# Shaping a minibinder against a DUF4397 domain

A loop tyrosine, with a leucine and an isoleucine just before it, marks this site on a DUF4397 domain-containing protein from Eubacteriales. It offers a binder both an aromatic face and a hydroxyl.

Target sequence: MANYSTVYGIVGSVTPFYTTVSDHSCSLLISVNTQTMGQINFVVSPQTFVLEQHTFGQGEPIIGIYDTSVPVPLIYPPQYQAVVLAQNTFGYRAALNYFDEDLLSVDQTMKLNIPSDGSTQVLLVNGQNFAYNPGDHYLFILYMSDSMNPSTEVTPQKIIVFCNSDE

Starting 89-residue minibinder: SEDEAITARVRAEYERLLVQFDAKFAEYDAMMRPLYEQAQEYFRQGDYDNYRATVAEIERKHDAFFGENEAFMDRFFEVATELAARLAQ

In silico complex, binder last:
């Protein structure tokens, strides 16, 4: 079971990241200046999911998600493989986790509420609508931090469904 | 317009804070890069006691730096977020 961590920050730079001796690269290095983690680097590969295919530039607020189950060498500045990137102009929060059929995360830290009025977008990674219960999947969720109680229930603005490999 | 004037003031403040931010992170880099290199060498040698001690020193220096600069970081990220929101309109 993969485990993910979310980083919030401001884009510092976007530069090529060379993985071969080629004179071009399909990977980028995005530096992110964070409020409490210092400056970190995200390696952005062709496999990275970028919400709405946004192109990042210096000074933009960004959300980055990486897999904490993957060993990370002690490199300075710290470097992570980006699983998800999203623009964060409006100060959203985000998570990537596995949710069961009742929309409870498997680590039991979060329960999703999906209103019947359609106010939560539920999309596939390709941006098309997902018309079913999104449970029993890894989900990227985008939500506002507005709780005044210790409730773990969240009504997200957006859910991206990461379908299982047999789907 | 008034909105354009406000945006220009927020951008100017952001740029002013960014200069300070770059200077503070240059100090942080100068402090931390040698410690990271030291930890890497201990790990390569299999000297895990000294590796762990060096990582602990990295953590202490990190916490001290961000504790000392908390008000500045809060202000910088507040202004950066406001500017991004205004430019998105």

All structures and changes in binding described here came from computation, not from measurement.

In the starting model, the binder's first helix ran past that tyrosine, the target's Tyr76, while its second helix crossed the target's Gln35 and Ile10. Each trial made substitutions in the binder and was compared with the current lead, initially the starting design.

## The Tyr76 loop and the far end of the second helix

In trial 1, changing tyrosine 28 to phenylalanine and tyrosine 51 to phenylalanine left predicted binding essentially unchanged. The ring at 28 traded the target's Tyr76 for Gly38, while the ring at 51 settled more firmly against the target's Leu74. Neither hydroxyl seemed essential, but the starting design remained the current lead.

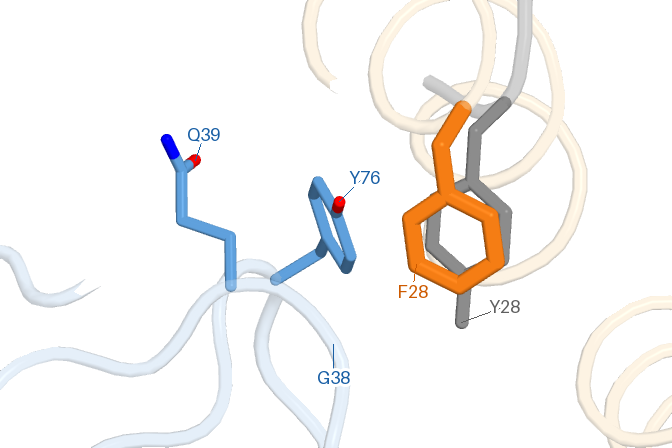
Tyrosine 28 to phenylalanine near the target's Gly38, Gln39 and Tyr76, with the old side chain gray, the new one orange and target residues blue. Throughout, dashed lines are the polar contacts of just the one model drawn; the text follows the consensus of the predictions, so the two can differ.

Trial 2 combined methionine 73 to histidine with alanine 85 to glycine, and was predicted to weaken binding. These second-helix residues had only grazed the target's Gln35 and Thr89, respectively, so their contacts explained little. Glycine can loosen a helix, but the variant could not be placed reliably enough to suggest a cause.

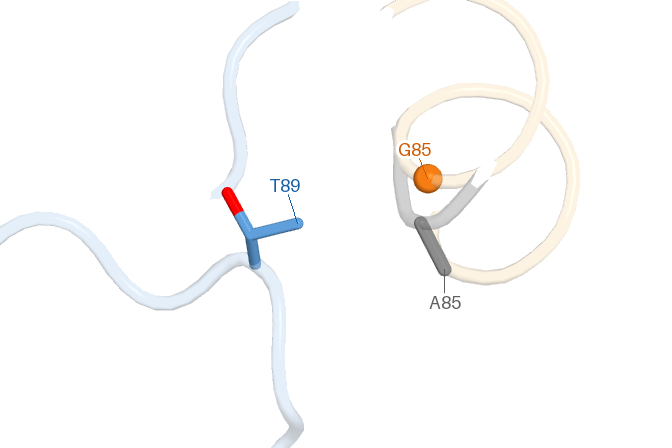
Alanine 85 to glycine beside the target's Thr89.

Aspartate 29 to valine with phenylalanine 77 to leucine, trial 3, was predicted to weaken binding greatly. Asp29 had hydrogen-bonded to the target's Tyr76, which valine's side chain cannot do. Phe77 had covered the target's Gly9, Ile10 and Asn33 through Gln35, a broad patch for leucine to fill. Either loss might explain why no dependable complex emerged.

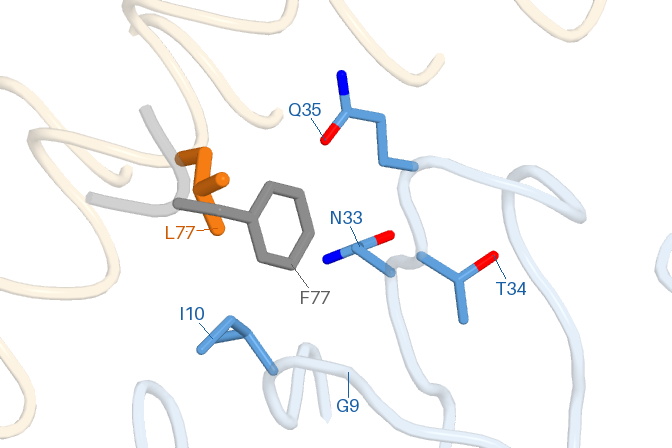
Phenylalanine 77 to leucine with the target's Gly9, Ile10, Asn33, Thr34 and Gln35.

Predicted binding also fell steeply in trial 4, with aspartate 29 to tyrosine and methionine 32 to leucine. Both original residues had rested on the target's Tyr76. A bulky ring and a branched chain may have fitted around it less well than a small carboxylate and a flexible methionine, though the new arrangement was uncertain.

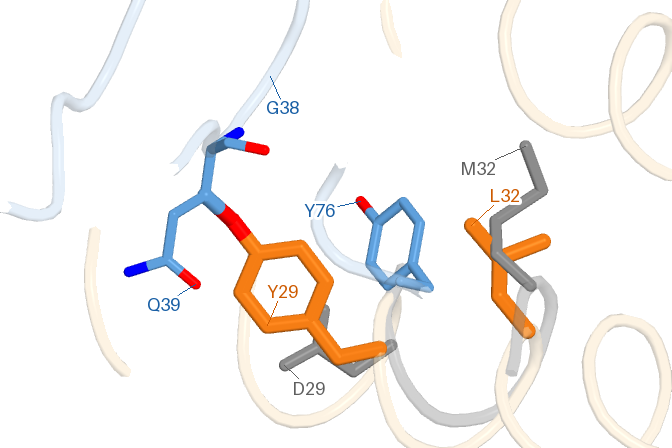
Aspartate 29 to tyrosine and methionine 32 to leucine near the target's Gly38, Gln39 and Tyr76.

Trial 5, tyrosine 36 to arginine plus alanine 84 to threonine, was predicted to weaken binding sharply, and gave no trustworthy complex. Tyr36 had spanned the target's Leu74, Ile75 and Tyr76, a largely nonpolar surface ill suited to a charge. Threonine also added a branch, awkward in helices, where Ala84 had met the target's Pro61.

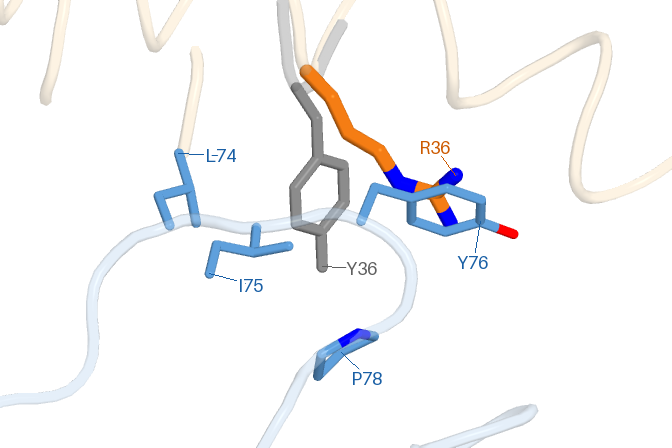
Tyrosine 36 to arginine, overlaid on the earlier design's position, with the target's Leu74, Ile75, Tyr76 and Pro78.

Pairing phenylalanine 21 to tyrosine with tyrosine 36 to leucine in trial 6 brought another large predicted loss of binding. Phe21 had lain against the target's Asn33, where an added hydroxyl might not fit. Leucine kept position 36 nonpolar, so the loop may need a ring's breadth too. Without a reliable model, the effects could not be separated.

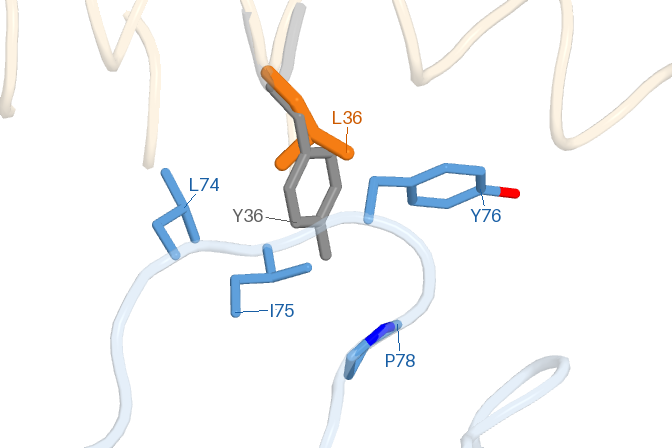
Tyrosine 36 to leucine, overlaid on the earlier design's position, with the target's Leu74, Ile75, Tyr76 and Pro78.

In trial 7, phenylalanine 21 to tryptophan and aspartate 29 to glutamine were predicted to weaken binding severely. Both enlarged a contact residue, facing the target's Asn33 and Tyr76 respectively. Glutamine can still form hydrogen bonds, but perhaps its reach or neutrality suited the spot poorly. The variant's placement was unresolved.

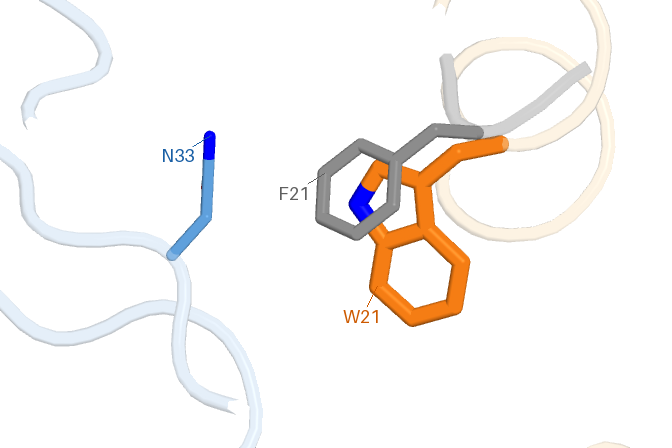
Phenylalanine 21 to tryptophan, overlaid on the earlier design's position, beside the target's Asn33.

Tyrosine 28 to valine, alone in trial 8, was enough to weaken predicted binding greatly. Tyr28 had leaned on the target's Tyr76, and with valine no convincing complex formed. Since phenylalanine had been tolerated, the ring's bulk probably mattered more than its hydroxyl.

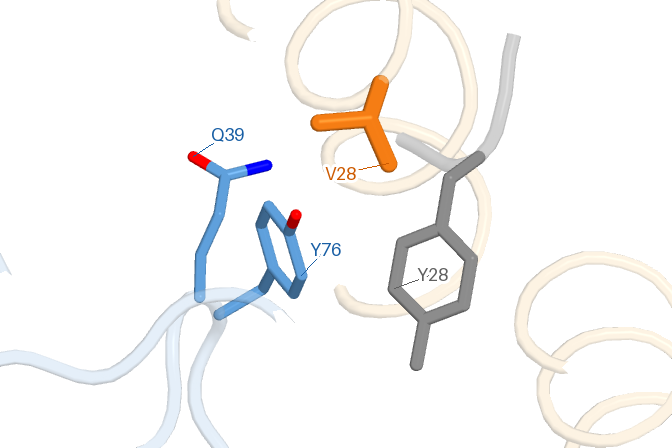
Tyrosine 28 to valine near the target's Gln39 and Tyr76.

## The margins of the interface

Phenylalanine 43 to tyrosine, trial 9, made no appreciable difference to predicted binding. Neither residue at this first-helix position kept contact with the target, so the added hydroxyl presumably had nothing there to engage.

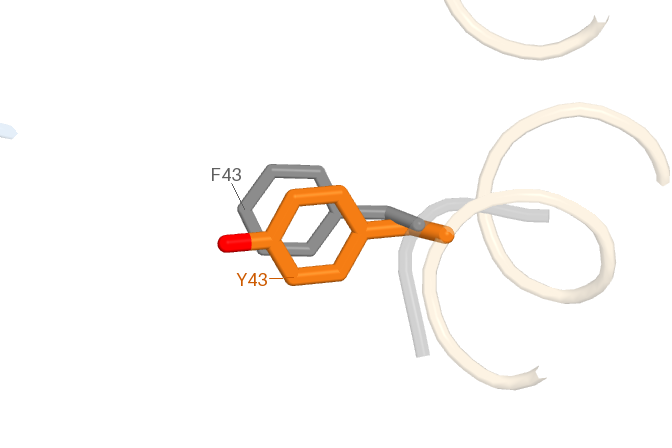
Phenylalanine 43 to tyrosine, with no target residue close enough to draw.

Predicted binding also held steady in trial 10, with alanine 23 to glutamate and histidine 62 to alanine. Position 23 stayed clear of the target. Ala62 gave up histidine's hydrogen bond to the backbone of the target's Thr36 and its contact with Met37. Possibly in compensation, the binder's Arg33 gained a hydrogen bond to the target's Tyr76 backbone, and its Met73 pressed against Gln35. The current lead was still the starting design.

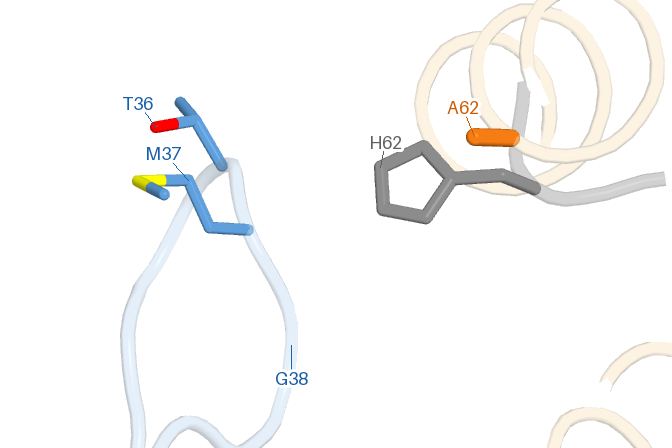
Histidine 62 to alanine near the target's Thr36, Met37 and Gly38.

Trial 11, aspartate 22 to asparagine with alanine 85 to arginine, was predicted to strengthen binding greatly and became the current lead. The new residues' contacts hardly explained this: Asn22 merely brushed the target's Asn33, which Asp22 had not steadily reached, and Arg85 lost alanine's slight touch on Thr89. Elsewhere, the binder's Phe21, Phe25 and Tyr28 gained contacts with the target's Ile10, Asn33 and Gly38, respectively, although Asp29 lost its hydrogen bond and Ala80 left Ile10. A more positive charge or a subtle reseating may have helped.

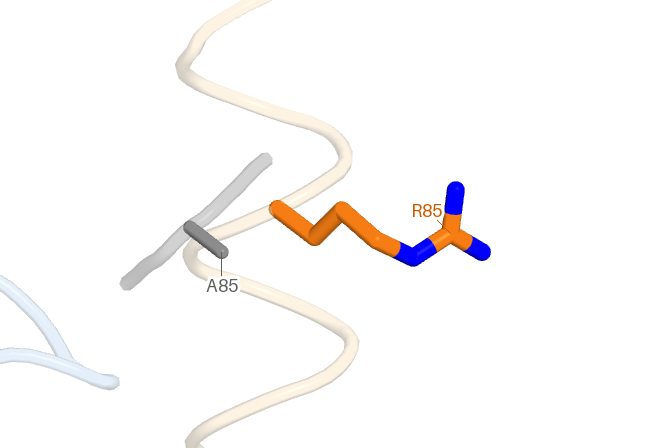
Alanine 85 to arginine, with the old binder overlaid on the new position and no target residue close enough to draw.

## The surface around Asn33 and Gly38

Tyrosine 14 to aspartate and phenylalanine 25 to glutamate, in trial 12, were predicted to weaken binding substantially. Position 14 lost its contact with the target's Phe90. Position 25 kept the target's Asn33 but lost Gly38, and the binder's Phe21 slipped off Ile10. Charged groups, which are costly to strip of water, probably made poor replacements for these rings.

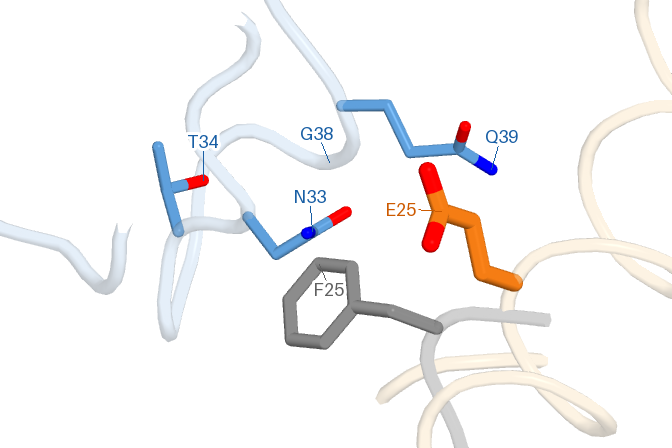
Phenylalanine 25 to glutamate with the target's Asn33, Thr34, Gly38 and Gln39.

Trial 13 joined phenylalanine 21 to tryptophan with methionine 32 to asparagine, and predicted binding dropped sharply. Phe21 had bridged the target's Ile10 and Asn33, where tryptophan might be too large. Short, polar asparagine seemed unlikely to cover the target's Tyr76 as methionine had. No reliable complex was available to check either idea.

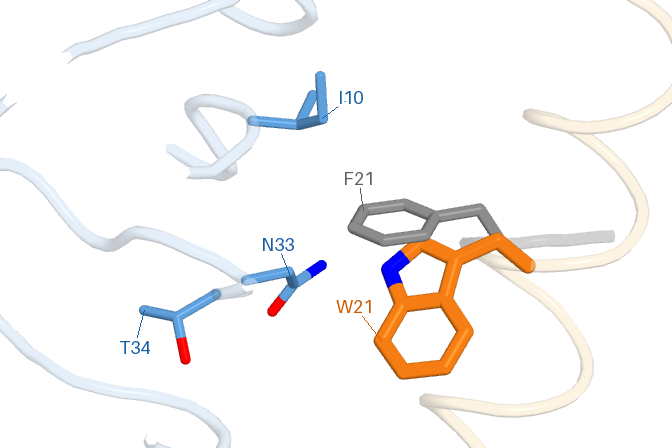
Phenylalanine 21 to tryptophan, overlaid on the earlier design's position, with the target's Ile10, Asn33 and Thr34.

A large predicted weakening followed methionine 32 to threonine and phenylalanine 66 to histidine in trial 14. Met32 had touched the target's Tyr76, and Phe66 had lain across Gln35, Thr36 and Gly38. Both replacements were smaller and more polar, perhaps leaving these surfaces poorly covered, though the binder's placement was uncertain.

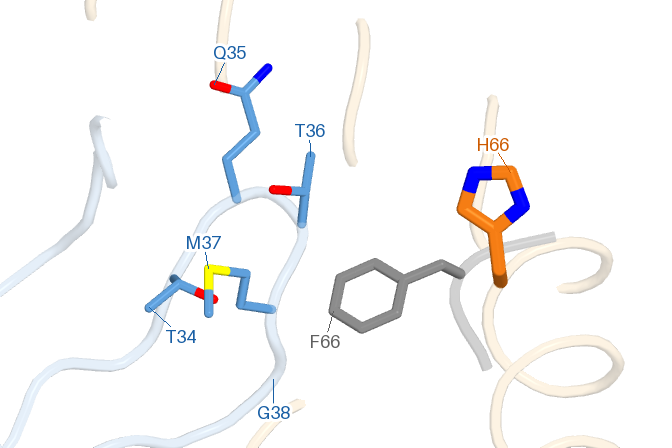
Phenylalanine 66 to histidine, overlaid on the earlier design's position, with the target's Thr34 through Gly38.

Phenylalanine 25 to isoleucine, alone in trial 15, was predicted to strengthen binding greatly and was carried into the current lead. Isoleucine kept the contacts with the target's Asn33 and Gly38, while the binder's Asp29, a helical turn away, regained its hydrogen bond to Tyr76. A more compact nonpolar side chain may have let the helix sit better, without the charge that glutamate had brought.

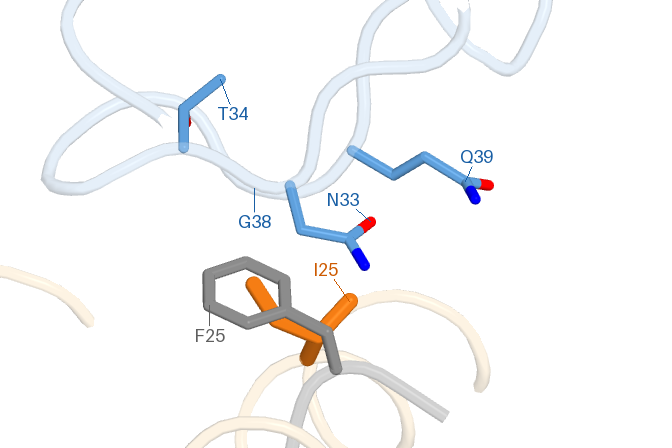
Phenylalanine 25 to isoleucine with the target's Asn33, Thr34, Gly38 and Gln39.

## From Tyr76 across to Pro61 and Thr89

In trial 16, tyrosine 14 to serine with aspartate 29 to glutamate was predicted to weaken binding. Ser14 lost a faint contact with the target's Gly59. Glu29 still touched the target's Tyr76 but no longer hydrogen-bonded to it, suggesting that length mattered even with charge preserved. New contacts from the binder's Tyr28, Arg33 and Gln40 to that loop apparently did not compensate.

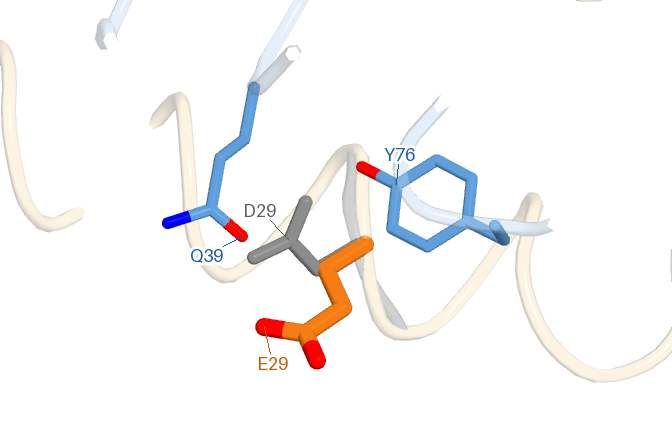
Aspartate 29 to glutamate near the target's Gln39 and Tyr76.

Phenylalanine 21 to histidine and alanine 84 to glutamate, trial 17, were predicted to weaken binding severely. His21 kept the target's Asn33 but lost Ile10 and Thr34. Position 84, which had grazed the target's Thr89, now met Pro61 and Glu60, possibly setting like charges together. Despite gains by the binder's Ala80 and Arg85, its Ile25 lost the target's Asn33 and Gly38, and its Phe76 left Ile10.

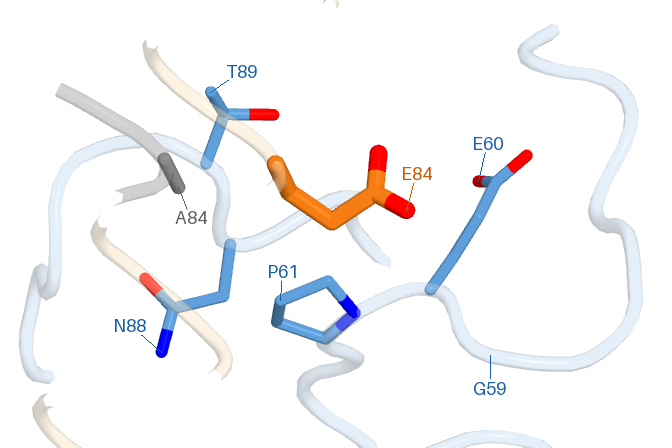
Alanine 84 to glutamate with the target's Gly59, Glu60, Pro61, Asn88 and Thr89.

Trial 18, histidine 62 to asparagine with arginine 85 to alanine, was predicted to strengthen binding, and both substitutions were kept. Asn62 gave up the hydrogen bond to the target's Thr36, only skimming it and Met37. Ala85 preserved a backbone-to-backbone hydrogen bond that Arg85 had by then formed with the target's Thr89, and also nestled against Thr89 and Phe90. The binder's Thr81 gained contacts with the target's Pro61 and Asn88, and its Tyr28 with Met37. Alanine may have allowed a closer approach, but neither substitution was tested alone.

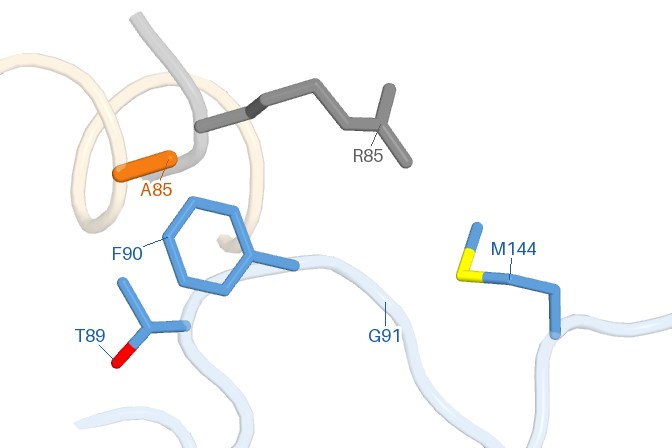
Arginine 85 to alanine with the target's Thr89, Phe90, Gly91 and Met144.

## The whole interface

The design from trial 18 was the best overall, with a confidently modelled interface and much stronger predicted binding than the start. With position 85 back at alanine, it differed only by Asn22, Ile25 and Asn62.

Final binder sequence: SEDEAITARVRAEYERLLVQFNAKIAEYDAMMRPLYEQAQEYFRQGDYDNYRATVAEIERKNDAFFGENEAFMDRFFEVATELAARLAQ

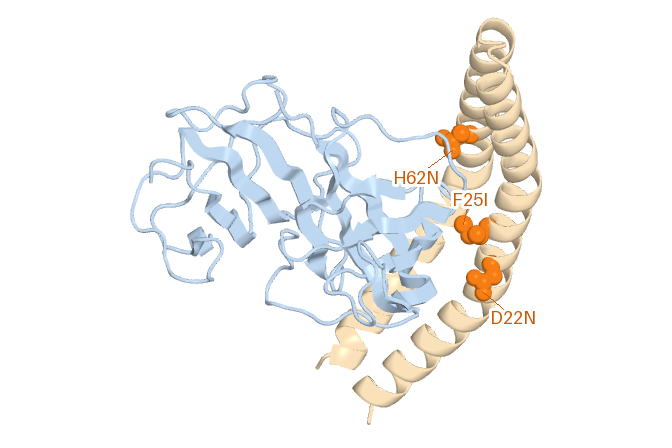
The final complex, with the target pale blue, the binder pale orange and side chains that differ from the start as orange spheres.

At the target's Tyr76 loop, the predictions favored a binder with short, hydrogen-bonding Asp29, flexible Met32 and aromatic Tyr36. Over the target's Gly38, they favored a ring at binder position 28 and compact, nonpolar isoleucine at 25. The binder's Phe21, Phe66 and Phe77 covered the surface formed by the target's Ile10 and Asn33 through Gly38, with Asp74 hydrogen-bonding to Gln35. Small residues at binder positions 84 and 85 suited the target's Pro61 and Thr89, while position 62 could spare its hydrogen bond.

The predictions argued against shrinking the ring at binder position 28, placing acids at 25 or 84, lengthening Asp29, and replacing Phe21, Met32, Tyr36, Phe66 or Phe77 with the alternatives tried. The evidence was clearest for the ring at 28 and isoleucine at 25, because the other preferences rested on paired substitutions or modelled contacts alone.